The target is the Fe2OG dioxygenase domain of the Synechococcus PKHD-type hydroxylase Syncc9605_1577: KVHSLLVSRSSAGESYGWHVDNPFSRNGRRDLSFTCFLSDEDSYEGGSLMIQTGGEDTKEFRLPPGQVVLYPSSTLHCVTPVLSGDRYVCVGWIES

The starting binder is a 120-residue nanobody: QLQLVESGGGLVQAGGSLRLSCTASGRAYSMGWFRQGPGKEREFVARIKWNDGKTYYADSVKGRFTISRDNAKNTLYLQMNSLKSEDTAVYYCAAETLSVGRGAPPSVSWGKGTRVTVSS

The two are predicted to dock like this:
């Protein structure tokens, strides 16, 4: 059900542009995507997960360690540039 | 890419005040200040989200520094009061831009910096 887990590290200057996740992988269908935050909020700046909620509307997520954001894999999202420190997250997908 | 021009740096005695300005060439999602002291890594000082004005401060400057903006002039300010020798640094303006759309990169622009020296 949960598959393709990975820990991702982003350092100063790194970002990830607006995209949707591929609906398929070798490990199964990606119906839901999740991001579990691992870094303390005070250990980095920037590096927000931005999720499109409608048109130009977005919601910013930059959560405490251990908290998870779950969203449909078809959802447009990005990670803003990390401005300082290191951002660690665990990302994965759910086949339902 | 935004162009950012800082001003207002200088030499000031401990306990004194300075006001930094940063003018942006266009609209940003958020803007902020970072600083780099001698032999140190660049560190976060303060940030403001442009649309709603929500502010964030490093613990080391809370209560002494105030970040603000003038939306009409695309200008960011940092009021620095009760300055200490450890505030000596080059202060950099930073701006984040977002354009929602598949393939659009989020980006950050940096100014050249303005030097602040706090003497005892």
């Amino acid at each position: 059900k949960v598959h393709s887990l990975l820990v991702s590290r982003s350092s100063a200057g790194e970002s990830y542009g607006w995209h949707v996740d591929n609906p398929f992988s070798r490990n199964g269908r990606r119906d839901l995507s999740f991001t579990c935050f691992l870094s303390d909020e005070d250990s980095y700046e920037g590096g927000s997960l931005m999720i499109q909620t409608g048109g130009e509307d977005t919601k910013e997520f930059r959560l405490p360690p251990g908290q998870v954001v779950l969203y449909p894999s078809s959802t447009l999202h990005c990670v803003t540039p990390v401005l300082s420190g290191d951002r660690y997250v665990c990302v994965g997908w759910i086949e339902s | 890419q935004l162009q950012l021009v800082e001003s207002g740096g200088g030499l000031v005695q401990a306990g004194g005040s300075l006001r930094l300005s940063c003018t942006a060439s266009g609209r940003a999602y958020s803007m902020g200040w970072f600083r780099q002291g001698p032999g140190k890594e660049r560190e976060f000082v303060a940030r403001i989200k442009w649309n709603d004005g929500k502010t964030y401060y490093a613990d080391s400057v809370k209560g002494r520094f105030t970040i603000s903006r003038d939306n009409a002039k695309n200008t960011l300010y940092l009021q620095m009061n009760s300055l200490k020798s450890e505030d000596t640094a080059v202060y950099y303006c930073a701006a984040e831009t977002l354009s929602v759309g598949r393939g659009a990169p989020p980006s950050v622009s940096w100014g050249k910096g303005t030097r602040v020296t706090v003497s005892s």

The site spans target strands bearing Met50, Glu60 and Thr80, and loops bearing Gly17, Trp18, Glu45, Pro81 and Leu83. Numbering runs sequentially along each chain, without an antibody scheme. All the structures and binding effects that follow are computed, and none has been measured.

What happens with Pro105Lys, in the nanobody's long CDR3 loop? The proline has no assignable partners, since the starting design has no reliable placement on the target. The mutant is predicted to bind more tightly and becomes the baseline. Lys105 rests against target Gly17. With no salt bridge from the lysine, the benefit may come from freeing a backbone that proline constrains.

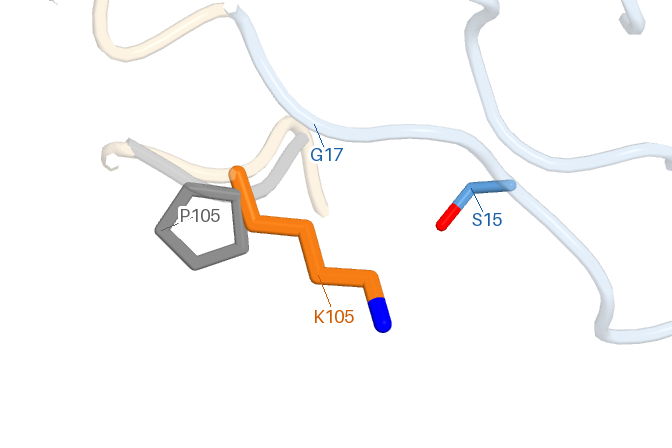
Pro105Lys is shown with the old side chain in gray, the new one in orange, and target Ser15 and Gly17 in blue. These views use one predicted model apiece and draw its polar contacts as dashes; the text goes by what most predictions agree on, which may be fewer bonds.

How does Val100Ile + Arg102Leu fare, given that the valine touches target Trp18 and the arginine target Leu76? Predicted affinity is about the same, so the baseline stays. Both contacts survive, while Ile100 adds target Glu56 and Thr58, Leu102 adds target His19, and binder Arg47 gains a salt bridge to target Glu60. More contacts need not mean a better design.

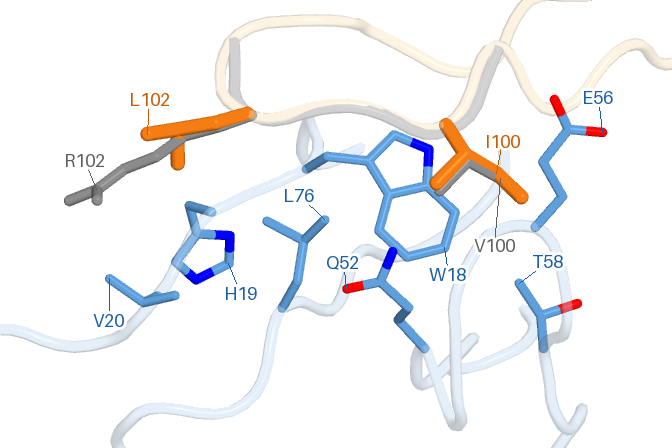
Val100Ile + Arg102Leu appears among target residues including Trp18, His19, Glu56, Thr58 and Leu76.

Binder Arg47, at the edge of CDR2, forms a salt bridge with target Glu45, so what follows from Arg47His? It is expected to reduce affinity sharply, and no dependable complex emerges. Histidine is shorter and mostly uncharged, and probably cannot maintain that pairing.

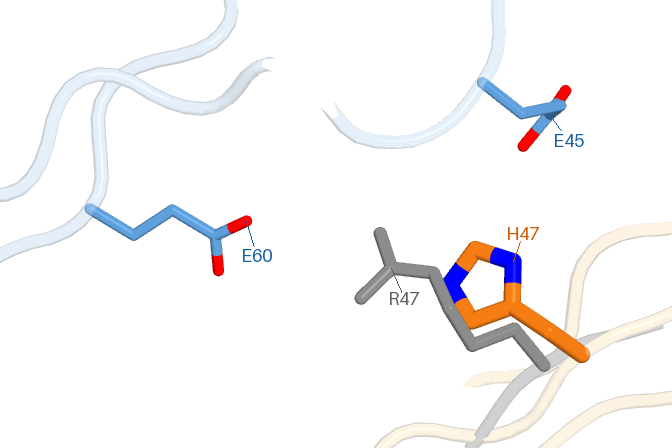
Arg47His is drawn with target Glu45 and Glu60.

What about Ser107Asn, where the serine only grazes target Pro81? The design performs about like the baseline in silico and is not kept. Asparagine grazes the same proline, apparently offering nothing new.

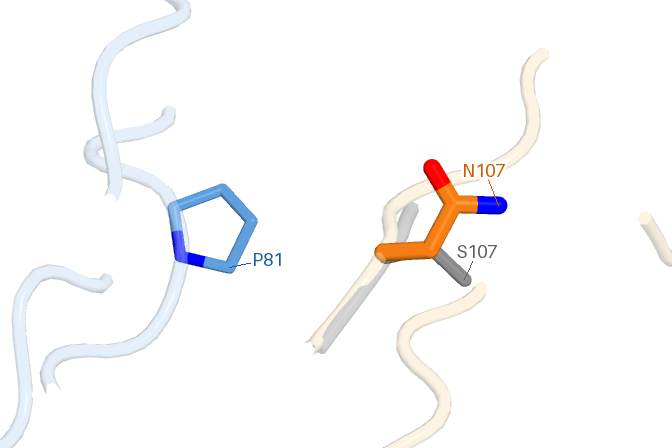
Ser107Asn sits beside target Pro81.

And Gly103Trp + Ser107Tyr? The glycine shares a backbone-to-backbone hydrogen bond with target Trp18, and the serine lies at the edge of target Pro81. This pair underperforms badly in silico, leaving the nanobody without a credible position. Either large ring could crowd the loop, but their effects cannot be separated here.

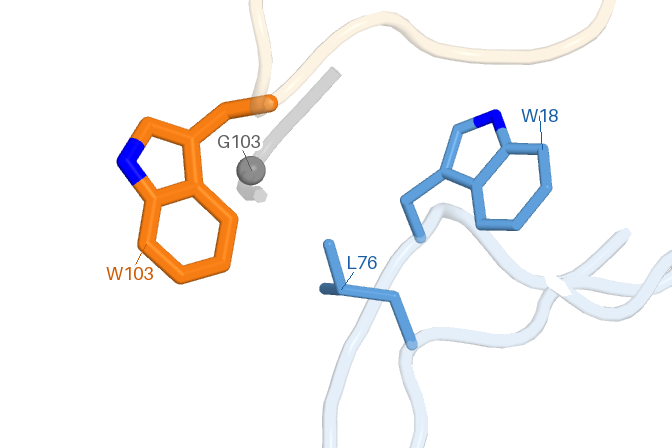
Gly103Trp is shown with target Trp18 and Leu76.

What does Val100Leu do, at the valine lying against target Trp18? The mutant is predicted to bind more weakly, and its placement becomes uncertain. Since isoleucine is tolerated in the earlier pair, this position may prefer a side chain that branches next to the backbone, as valine and isoleucine do.

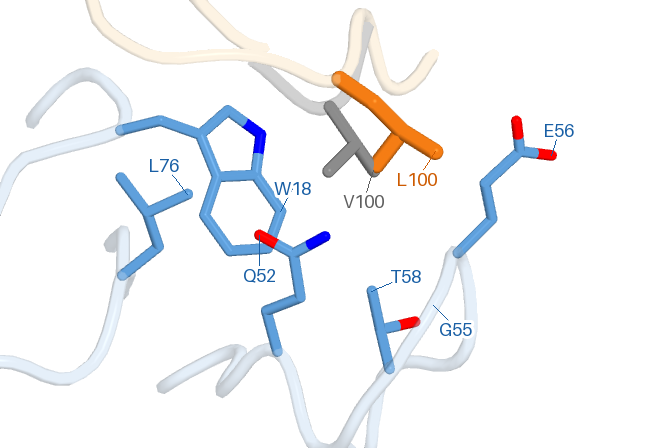
Val100Leu appears with target residues including Trp18, Glu56, Thr58 and Leu76.

Binder Leu98 contacts target Met50, and binder Pro106 nestles against target Cys78, Thr80 and Pro81. Where does Leu98Ser + Pro106Tyr lead? Expected affinity falls steeply, with no trustworthy complex to inspect. Serine may give up a hydrophobic contact, tyrosine may overfill the proline's space, or both.

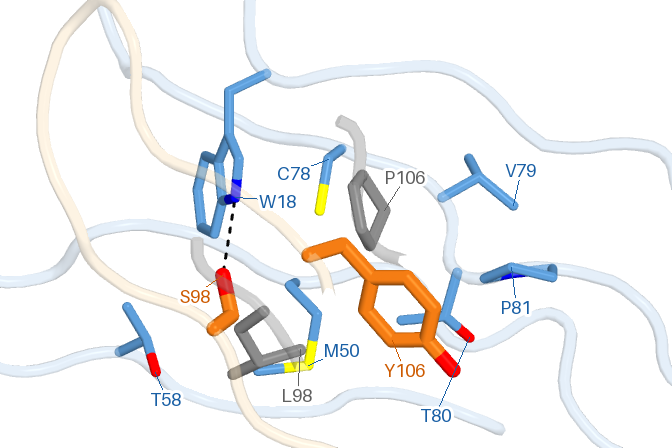
Leu98Ser + Pro106Tyr is drawn with target residues including Met50, Cys78, Thr80 and Pro81.

What of Gly101Tyr + Pro106Phe, which changes that same proline and a glycine that skims target Trp18 and Leu76? The design is predicted to bind far more weakly and finds no settled position. Both aromatic replacements of Pro106 accompany large losses, which suggests a need for compactness, though neither is tested alone.

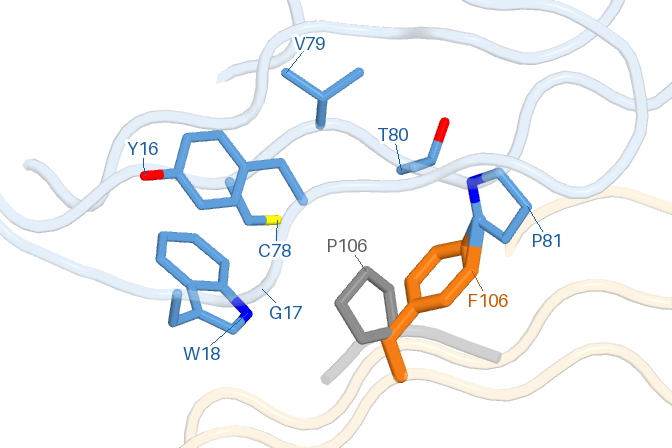
Pro106Phe appears among target residues including Gly17, Cys78, Thr80 and Pro81.

Over in CDR1, binder Tyr29 leans on target Met50 and hydrogen-bonds to target Glu60. How does Tyr29Asn turn out? Predicted binding hardly moves, and the baseline keeps its tyrosine. Asn29 only brushes Met50, but binder Glu96 now meets target Thr80 and hydrogen-bonds to it, perhaps compensating.

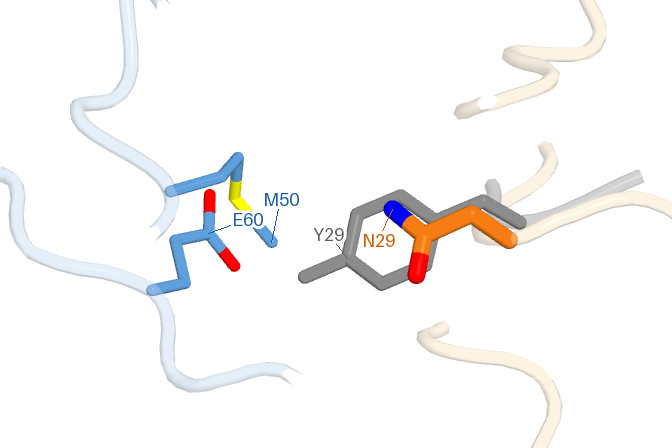
Tyr29Asn is shown with target Met50 and Glu60.

What should we expect from Glu96Ile + Ala104Gly? The glutamate makes faint contact with target Thr80, Pro81 and Leu83, while the alanine's backbone hydrogen-bonds to that of target Trp18. The pair is expected to enhance affinity greatly and becomes the baseline. Ile96 settles against Thr80 and Gly104 keeps the backbone bond, although binder Arg47 now lies near the like charge of target Arg62. Isoleucine plausibly suits this largely nonpolar patch better than an acid does, and glycine may ease the loop's turn, but neither can take sole credit.

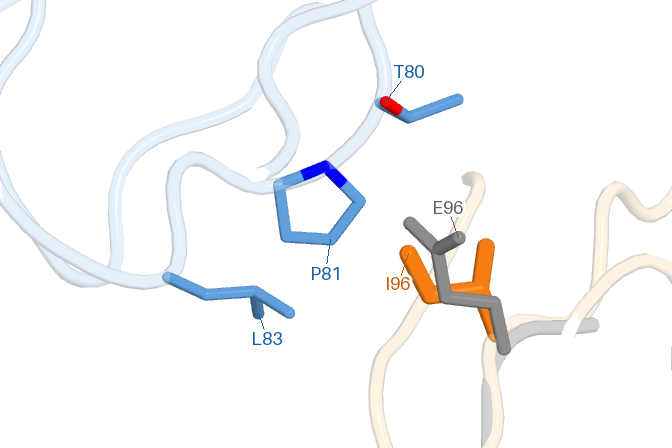
Glu96Ile is drawn with target Thr80, Pro81 and Leu83.

Binder Val108 sits against target Pro81 and Leu83, so what does Val108Ala bring? It outperforms the baseline in silico and is carried forward. Ala108 retains the Pro81 contact, and binder Trp110 now reaches Leu83. The smaller side chain seems to let its neighbor approach the target.

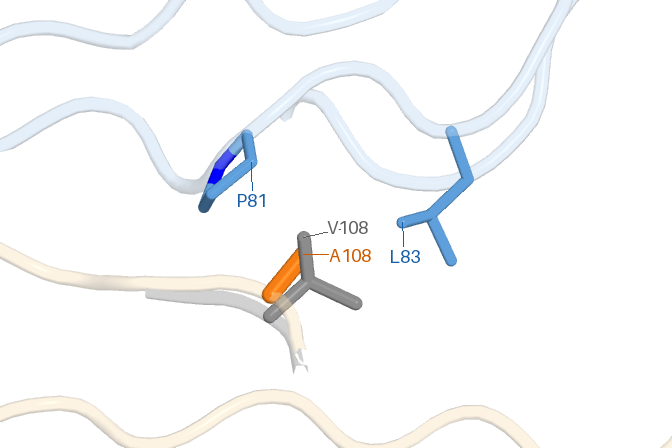
Val108Ala appears beside target Pro81 and Leu83.

How does Ile96Glu + Lys105Pro compare? In the baseline, the isoleucine contacts target Thr80 and Leu83, and the lysine lightly touches target Ser15, Gly17 and Trp18. Restoring these starting residues is expected to reduce affinity severely, and the defined binding arrangement disappears. Binder Gly104 and Ala108 apparently cannot hold it by themselves.

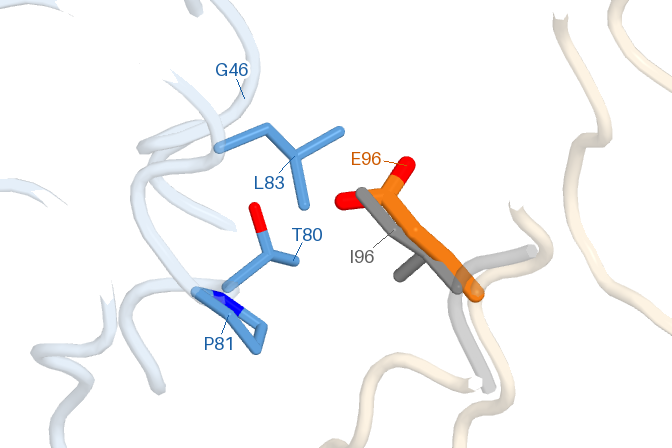
Ile96Glu is shown with target Gly46, Thr80, Pro81 and Leu83.

What comes of Ser107Ala, with the serine still just reaching target Pro81? Predicted affinity is essentially unchanged, and serine stays. Alanine makes the same marginal contact, so the hydroxyl appears dispensable.

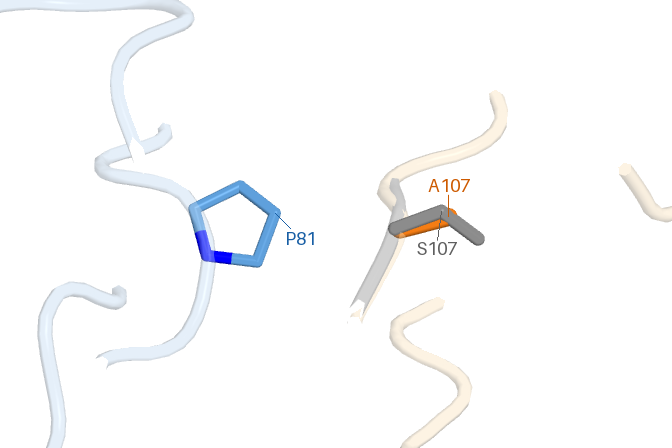
Ser107Ala is drawn next to target Pro81.

And Ser107Trp, at that same light contact with target Pro81? This mutant is predicted to bind much more weakly and cannot be placed reliably. With alanine and asparagine tolerated, and tyrosine part of an earlier large loss, a size limit is the likely explanation.

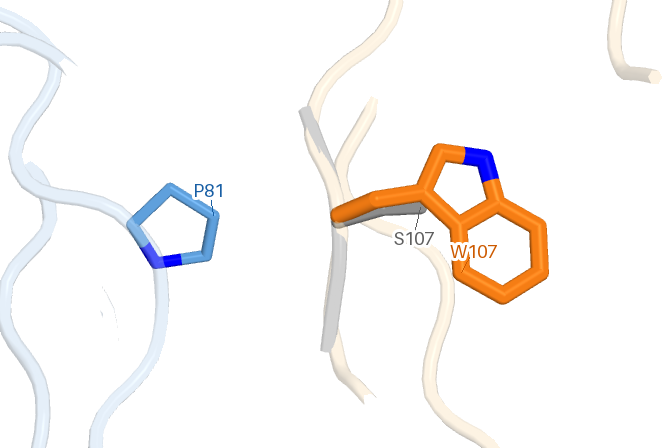
Ser107Trp appears with target Pro81.

Binder Ser99 has only a glancing contact with target Trp18. What does Ser99Met change? In silico it roughly ties with the baseline, which stands. Met99 makes a backbone hydrogen bond to Trp18, but the longer side chain seems to find nothing useful to hold.

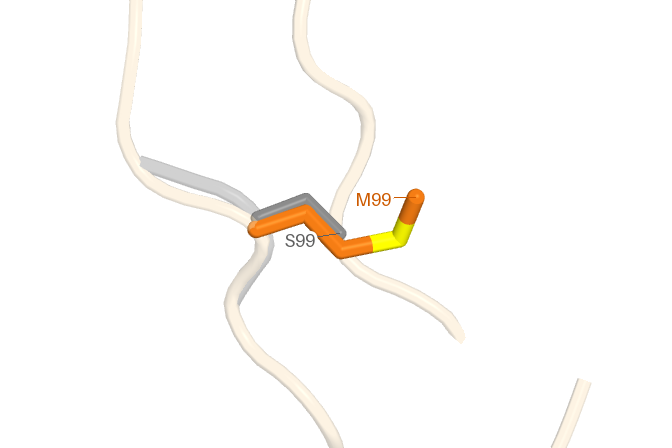
Ser99Met is shown with no target residue close enough to draw.

What happens with Tyr29Leu + Lys105Glu? The tyrosine lies against target Met50 and Glu60, hydrogen-bonding to the latter, and the lysine skirts target Ser15, Gly17 and Trp18. The pair underperforms by a wide margin in silico. Leu29 keeps only Met50, Glu105 brushes Ser15 and Gly17, and binder Leu98 and Gly103 lose their backbone hydrogen bonds to Trp18. Because Tyr29Asn is tolerated on an earlier baseline, the new negative charge may be what disturbs CDR3, though this round does not isolate it.

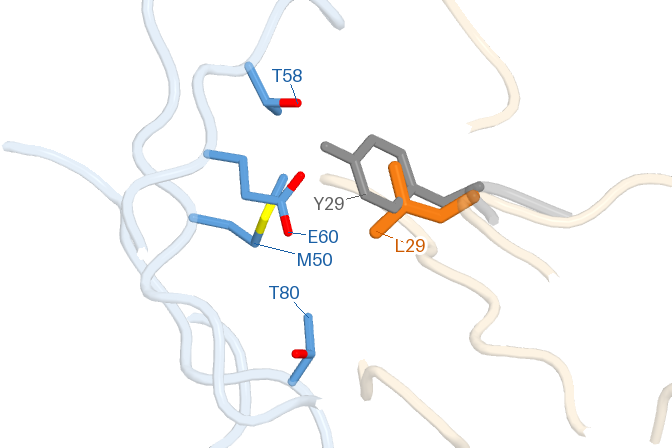
Tyr29Leu is drawn with target Met50, Thr58, Glu60 and Thr80.

The best design overall carries Glu96Ile + Ala104Gly + Pro105Lys + Val108Ala, has a confidently modelled interface, and is predicted to bind far more tightly than the start: QLQLVESGGGLVQAGGSLRLSCTASGRAYSMGWFRQGPGKEREFVARIKWNDGKTYYADSVKGRFTISRDNAKNTLYLQMNSLKSEDTAVYYCAAITLSVGRGGKPSASWGKGTRVTVSS

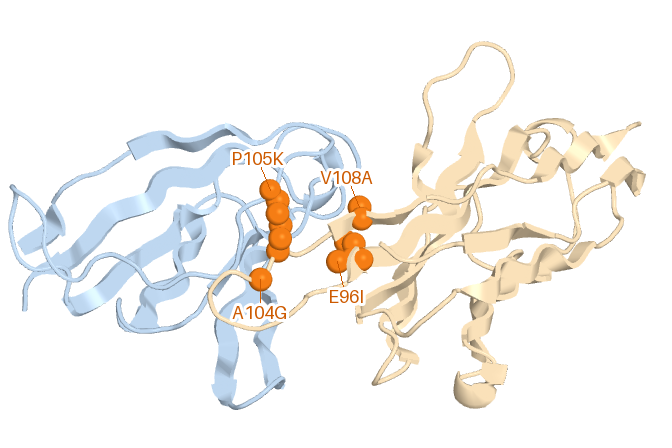
The whole final complex shows the target in pale blue and the binder in pale orange, with side chains that differ from the start as orange spheres.

So what does this target want? The predictions favor a CDR3 that hydrogen-bonds to target Trp18 through the backbone at binder Leu98, Gly103 and Gly104, and presents nonpolar side chains of modest size. Binder Ile96 meets target Thr80 and Leu83, Leu98 meets target Met50, Val100 meets target Trp18 and Thr58, and Pro106 fits among target Gly17, Cys78, Thr80 and Pro81. They also favor lysine at binder position 105 and a small residue at 108, with Trp110 reaching target Leu83.

Outside that loop, binder Arg47 and Lys49 supply positive partners for target Glu45 and Glu60, while binder Tyr29, Phe34 and Phe44 add aromatic contacts. Single mutations in the binder argue against histidine at 47, leucine at 100, proline at 105 and tryptophan at 107. Paired mutations argue, less certainly, against acids at 96 and 105, serine at 98, and large rings at 101, 103 and 106.